The target is a DUF2000 family protein from Acidithiobacillus ferrianus.

Target sequence: MNRCVFVIAQDIPVGLVANTAAILSMTLGRNFPNLIGPDLIDGAGTFHRGITTLVLPILKATSEVISTIRSKVLSKDSGDIFVADVSNAAQETKTYEEYAARLQIALEDDLRYLGLCLYGPDSAVRSLTGNLPLFR

Starting binder, a 90-residue minibinder: SLKLSKKEKAEEILKIIKSYIEELKEREGTMNEKELDDFQSELYKDIAVVLATEDDDDDDDDVEEAKAAYHLAYREFEKLLREQRRRLRQ

This is the structural model for those sequences.
Amino acid sequence: MNRCVFVIAQDIPVGLVANTAAILSMTLGRNFPNLIGPDLIDGAGTFHRGITTLVLPILKATSEVISTIRSKVLSKDSGDIFVADVSNAAQETKTYEEYAARLQIALEDDLRYLGLCLYGPDSAVRSLTGNLPLFR
Amino acid sequence: SLKLSKKEKAEEILKIIKSYIEELKEREGTMNEKELDDFQSELYKDIAVVLATEDDDDDDDDVEEAKAAYHLAYREFEKLLREQRRRLRQ
């Protein structure tokens, strides 16, 4: 069974937490469209668009811990964990072309991560994130 | 312009960043938060133009040296920009 978690930087405004999770959710949904359930009709006959079929816990960590988790996922000889990120490169830029340029000039240790999405085997995702608290 | 090698792209990026560092220093204390954001965005736009230029296959061994140079220049730019933002937020 697969598990999805979001790990988002502590000490940022709540609006930025929400926006970061929204951005990461769009990337997740594009890469795994079957995570979205079917459209439904309620008891009054009103139509409701399908939404996630997964529980999507939002965990908090420092940017440094987020960076460490990301490095661990990328360095493991495992193709089982999907990772997406949002960093200061996205915050500093107004267009996707600017974002690409900002990433091109970054060294890995120059980026400050606002969030990650991890999706993969339950035990693997939990081993990376199981000690992290929920955003409250 | 025609095509650029990877080394030529890196050298052009360095030149761009250095010119933005000099302008940031010359205009110290004259820009508000929005103007600093726009200034930073213009740097990325200029770099994006260079990156969009068609690659030349005539790269040499000095590409990594040229990239290291522009990474250091960008760190200086970011430090100066952060300091000016800090002063505005006091």

The site runs from the target's Glu92 to Asp110. It is largely helical and mixes charged side chains, including Lys94, Glu98 and Arg102, with nonpolar ones such as Ala101, Ile105 and Leu107. All structures and outcomes here are model predictions, with no experimental test behind them. Each variant changes the binder and is compared with the working design, the best one so far.

## Variant 1: D37W/Y44S

Both positions lie in the binder's second helix. Asp37 has no stable contact, while Tyr44 hydrogen-bonds to the target's Glu92 and Arg102 and also lies against Thr93, Glu98 and Ile105. The pair is computed to be unfavorable and is dropped. No reliable complex emerges; serine is probably too small to replace the ring, though the tryptophan may contribute.

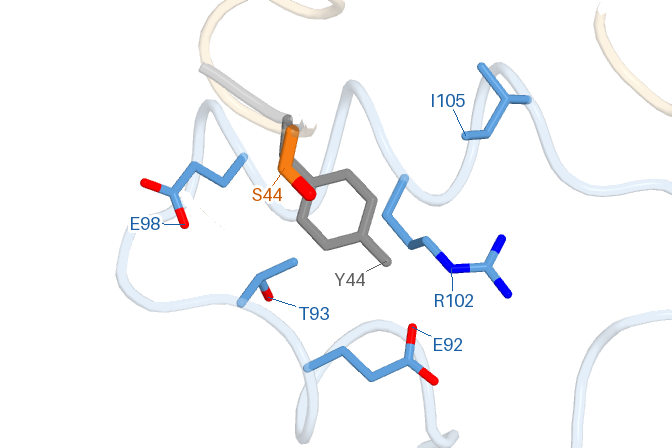
Y44S overlaid on the earlier pose near target Glu92, Glu98 and Arg102, with the old side chain gray, the new one orange and target residues blue. Throughout, dashed lines are the polar contacts of just the one model drawn; the description keeps to bonds found in a majority of the models.

## Variant 2: Y44F/I47F

Tyr44 loses its hydroxyl, and Ile47, which rests on the target's Ala101 and Ile105, becomes aromatic. The computed effect is neutral, so the starting design stays. Phe44 keeps target Thr93, Glu98 and Arg102 without hydrogen bonding, and Phe47 retains only Ile105. Keeping a ring at 44 may preserve enough of the fit.

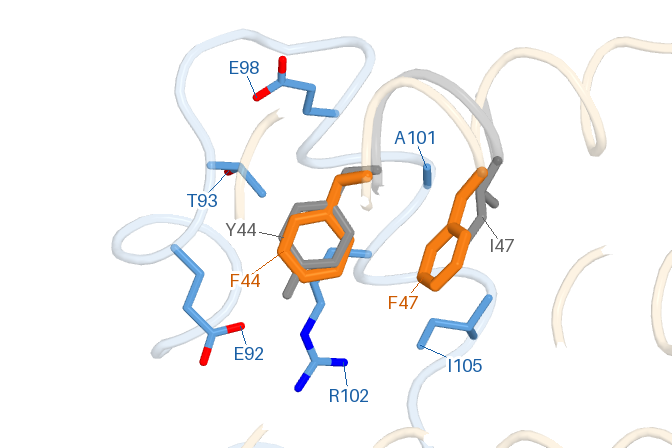
Y44F/I47F with target Glu98, Ala101, Arg102 and Ile105.

## Variant 3: Y44D/E78Y

Aspartate replaces the Tyr44 ring. Tyrosine replaces third-helix Glu78, which forms salt bridges with the target's Arg102 and Arg112 while sitting near its Glu92. This variant is computed to be unfavorable and is discarded. Its pose is uncertain, but a short acid at 44 would plausibly lose packing and be repelled by the target's glutamates.

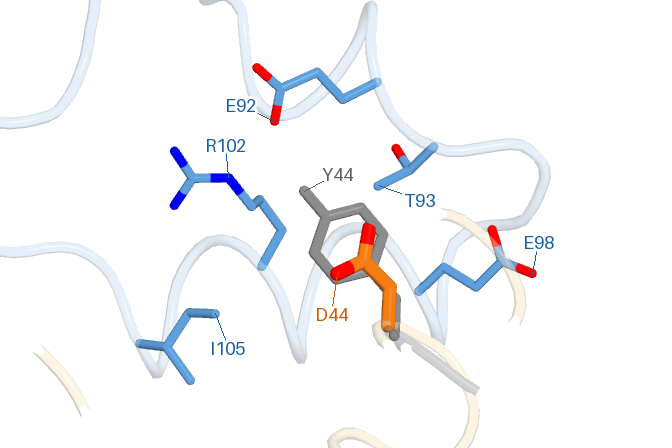
Y44D overlaid on the earlier pose among target Glu92, Glu98 and Arg102.

## Variant 4: I13F/Q40R

Ile13, in the first helix, only grazes the target's Ile105, and Gln40, in the second, leans on its Glu92. Together the changes are computed to be strongly favorable, and this becomes the working design. Phe13 reaches target Gln104, while Arg40 adds a salt bridge to the Glu92 contact. Both added surface and charge pairing could explain the gain, which comes despite binder Glu78 losing its bridge to target Arg112.

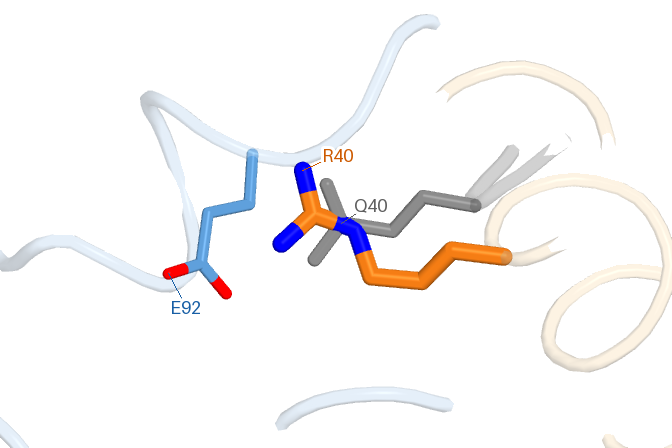
Q40R beside target Glu92.

## Variant 5: D58V/L80E

Neither Asp58, in a loop, nor Leu80, in the third helix, has a lasting contact with the target. The result is computed to be neutral, and neither change is kept. Both new side chains also stay clear of the interface, although binder Ile17 now meets target Ile105.

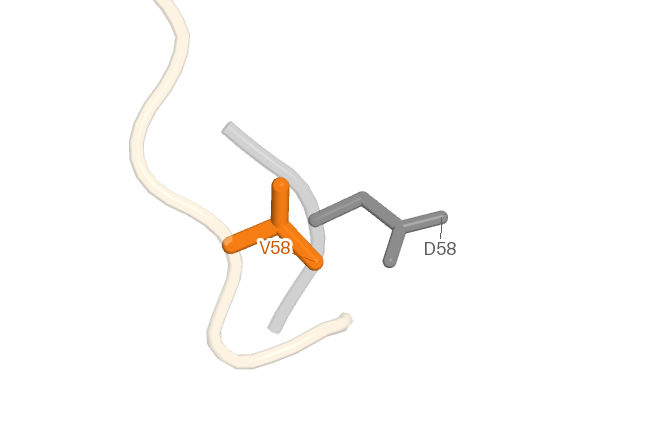
D58V, with no target residue close enough to draw.

## Variant 6: L43M/I47L

In the second helix, Leu43 brushes the target's Ile105, and Ile47 sits against Ala101 and Ile105. These changes are computed to be unfavorable, leaving the working design as it is. Met43 makes no stable contact, Leu47 loses target Ala101, and binder Tyr44 slips off Ile105. Shape may matter here as well as hydrophobicity, though Phe47 also lost Ala101 in a neutral variant.

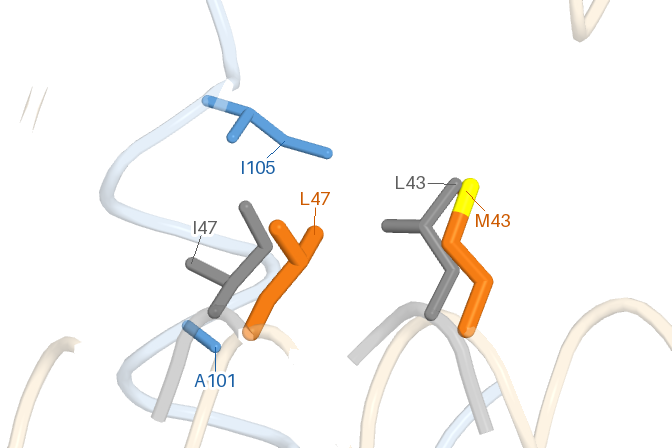
L43M/I47L near target Ala101 and Ile105.

## Variant 7: R40K/R75D

Arg40 pairs with the target's Glu92, and third-helix Arg75 with its Asp110. Replacing both is computed to be unfavorable, so the arginines stay. Lys40 hardly reaches Glu92, and Asp75 puts a negative charge beside Asp110. The likely cost is the loss of both salt bridges, with repulsion replacing one.

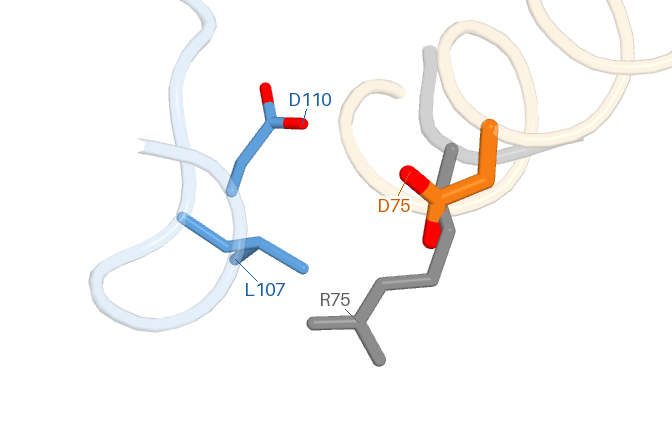
R75D with target Leu107 and Asp110.

## Variant 8: K45R/H71N

Lys45, in the second helix, lies against the target's Glu98. His71, in the third, hydrogen-bonds to the backbone of target Ile105 and touches Ile105 and Leu107. The pair is computed to make little difference and is not adopted. Asn71 preserves the backbone bond, and Arg45 gains a salt bridge to Glu98. However, binder Ser41 loses its hydrogen bond to Glu98 and Arg40 its bridge to Glu92, so gains and losses may cancel.

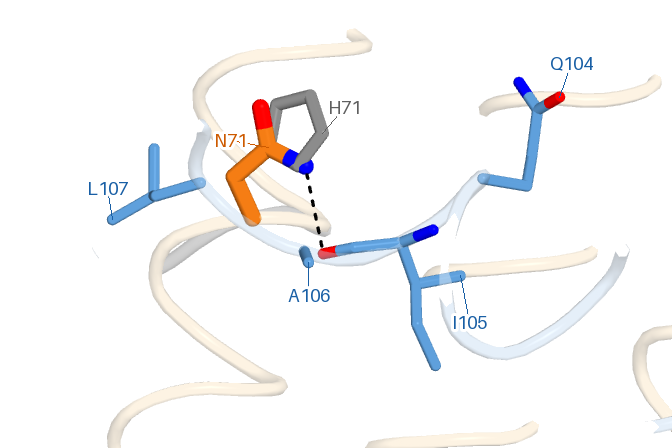
H71N with target Ile105, Ala106 and Leu107.

## Variant 9: R40T/Y70N

Threonine replaces Arg40, the partner of target Glu92. Asparagine replaces third-helix Tyr70, which hydrogen-bonds to the target's Gln104 and covers Ile105. The outcome is computed to be strongly unfavorable, and the variant is set aside. No dependable pose is found, perhaps because shorter side chains give up contacts in separate parts of the site at once.

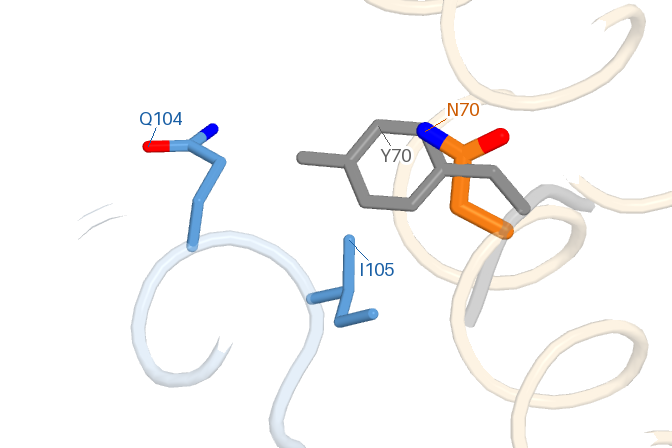
Y70N with target Gln104 and Ile105.

## Variant 10: I47V/A66V

Ile47, on the target's Ala101 and Ile105, shrinks by one carbon, while Ala66, a third-helix residue without stable target contact, grows. This combination is computed to be favorable and is carried forward. Val47 holds both contacts, and Val66 makes none. Binder Phe13 and Ile17 now reach target Ile105, and Tyr74 reaches Ala106. The helices may settle more snugly around Ile105, though either valine could be responsible.

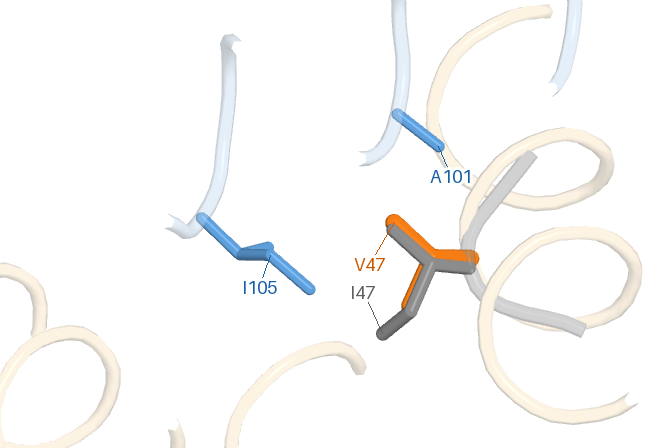
I47V with target Ala101 and Ile105.

## Variant 11: Y44K/V47Y

Tyr44 now spans the target's Thr93, Glu98, Arg102 and Ile105, hydrogen-bonding to Arg102, while Val47 covers Ala101 and Ile105. Their replacement is computed to be strongly unfavorable and is rejected. The complex cannot be placed reliably. Lysine lacks the flat ring and would bring positive charge near Arg102, and tyrosine may fit poorly at 47, although phenylalanine was tolerated there earlier.

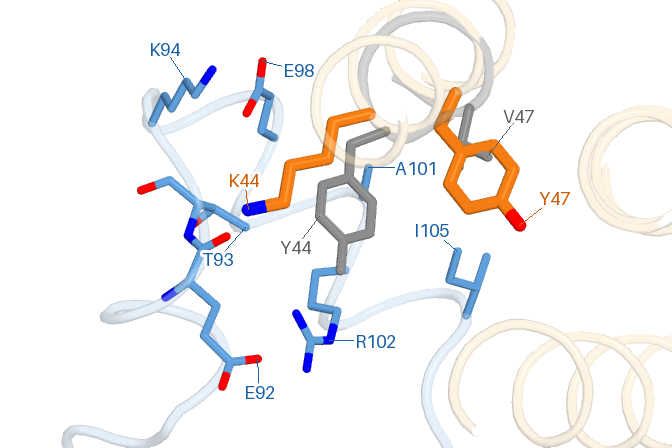
Y44K/V47Y overlaid on the earlier pose with target Glu98, Ala101, Arg102 and Ile105.

## Variant 12: D58V/V63E

The loop change at Asp58 returns, this time with a change at third-helix Val63; neither residue has a steady partner on the target. The pair is computed to be favorable, and both enter the working design. Val58 and Glu63 remain off the interface, so contacts do not explain the gain. An effect on the binder's own fold is possible.

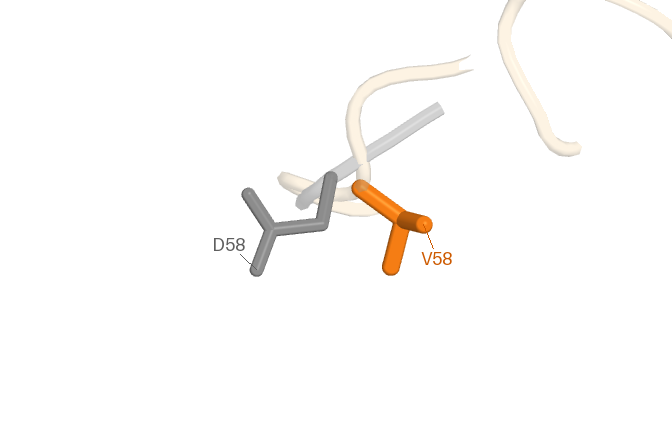
D58V, shown without target residues because none is near enough.

## Variant 13: Y44F/E78F

Tyr44 and Glu78 both engage the target's Arg102, through a hydrogen bond and a salt bridge respectively. Making both phenylalanine is computed to be strongly unfavorable, and the working design stands. There is no trustworthy pose to inspect. Since Phe44 was tolerated in variant 2, suspicion falls on losing the acid, or on removing both polar groups together.

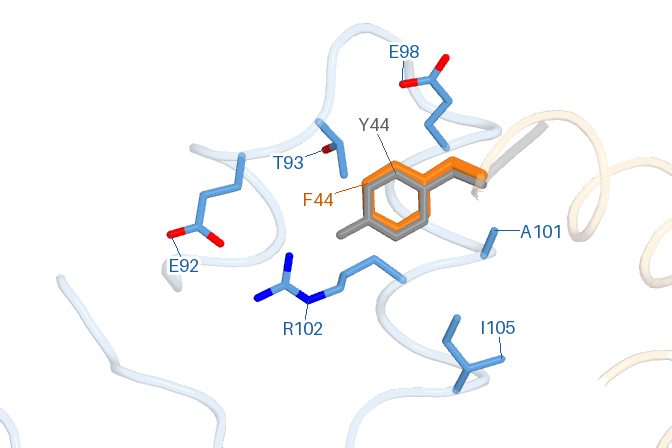
Y44F overlaid on the earlier pose with target Thr93, Glu98, Arg102 and Ile105.

## Variant 14: S41R/E78L

Second-helix Ser41 touches the target's Lys94 and hydrogen-bonds to Glu98, while Glu78 pairs with its Arg102. The computed effect is strongly unfavorable, so neither change stays. Arg41 gains a salt bridge to Glu98 but brings like charge close to Lys94, which loses its bridge to binder Asp38. Leu78 makes no lasting contact. The new charge pair apparently cannot repay those lost.

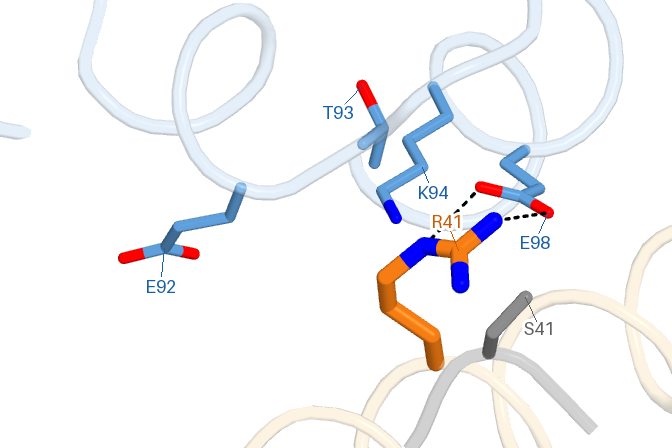
S41R with target Lys94 and Glu98.

## Variant 15: K34D/V58G

Lys34, in the second helix, and Val58, in the loop, both lack stable target contacts. Changing them is computed to be neutral, and the working design is retained. The replacements make no contacts either. Valine at 58 thus seems dispensable, which points toward Glu63 in variant 12 without isolating it.

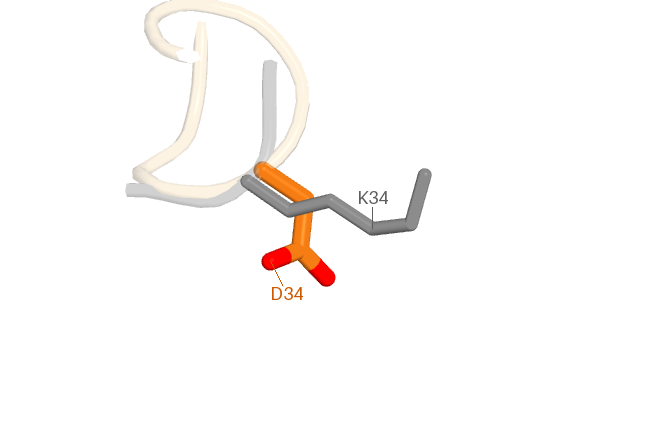
K34D, with no target residue in drawing range.

## Variant 16: F13Y/Y44F

Phe13, against the target's Gln104 and Ile105, gains a hydroxyl, while Tyr44 loses the one bonded to target Arg102. The exchange is computed to be unfavorable and is not kept. Both rings keep their packing partners, but Arg102 loses that hydrogen bond and its salt bridge to binder Glu78. This may be the cost, yet variant 2 tolerated the same losses, so the new hydroxyl at 13 or the altered surroundings could matter too.

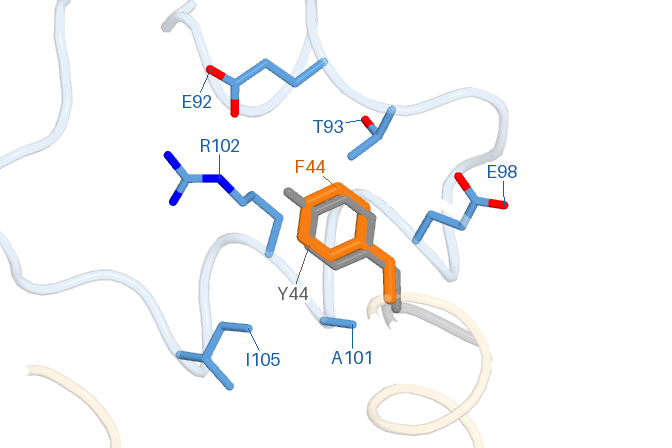
Y44F among target Thr93, Glu98, Arg102 and Ile105.

## Variant 17: R75K/E78Y

Arg75 rests on the target's Leu107 and pairs with Asp110; Glu78 pairs with its Arg102. This variant is computed to be strongly unfavorable and is dropped. Lys75 only skims target Asp109, and Tyr78 turns to Glu92, hydrogen-bonding to it. That bond is probably a poor trade for the original salt bridges, and binder Phe13 also leaves target Ile105.

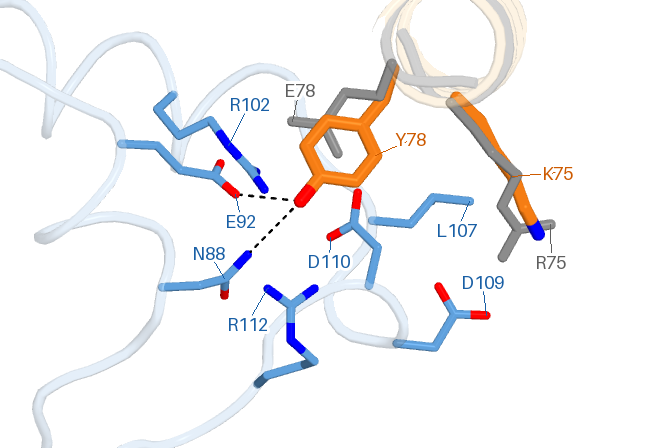
R75K/E78Y with target Glu92, Arg102, Asp109 and Asp110.

## Variant 18: R75K/E78R

Lysine again replaces Arg75, the partner of target Asp110, while Glu78, between the target's Glu92 and Arg102, reverses charge. The result is computed to be strongly unfavorable, and the working design is unchanged. Lys75 pairs with target Asp109 and Arg78 with Glu92, but Arg78 also sits near the positive Arg102. Salt bridges appear not to be interchangeable here, though the two changes cannot be separated.

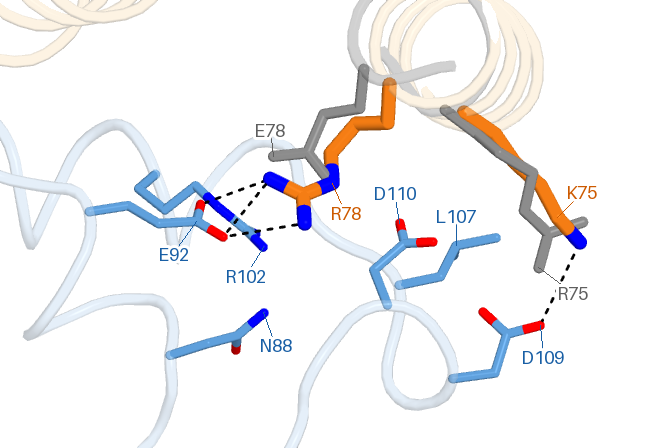
R75K/E78R with target Glu92, Arg102, Asp109 and Asp110.

## What the target wants

The best design is variant 12, carrying I13F/Q40R/I47V/D58V/V63E/A66V. It is computed to be strongly favorable relative to the start, with a confidently predicted interface.

Final sequence: SLKLSKKEKAEEFLKIIKSYIEELKEREGTMNEKELDDFRSELYKDVAVVLATEDDDVDDDDEEEVKAAYHLAYREFEKLLREQRRRLRQ

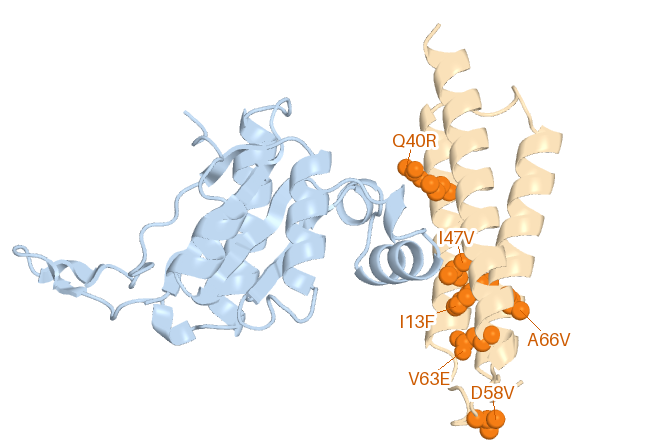
The final complex, with the target pale blue, the binder pale orange and side chains that differ from the start as orange spheres.

The predictions favor a nonpolar and aromatic cradle around the target's Ile105, formed by binder Phe13, Ile17, Tyr44, Val47, Tyr70, His71 and Tyr74. Position 44 appears to need a ring, preferably tyrosine, and 47 suits a compact, beta-branched side chain. At 71, histidine or asparagine can hydrogen-bond to the target backbone.

Around this core, they favor matched charges: binder Asp38 for target Lys94, Arg40 for Glu92, Arg75 for Asp110 and Glu78 for Arg102. That target arginine also hydrogen-bonds to binder Tyr44 and Tyr74, while a small serine at binder position 41 fits beside target Lys94 and Glu98.

Because every change came paired, the cautions are inferences. The predictions argue against small or charged residues at 44, shorter replacements for Arg40, Tyr70 or Arg75, and a positive charge at 41. Every variant that replaces Glu78 is computed to be unfavorable, even when the replacement finds a new partner.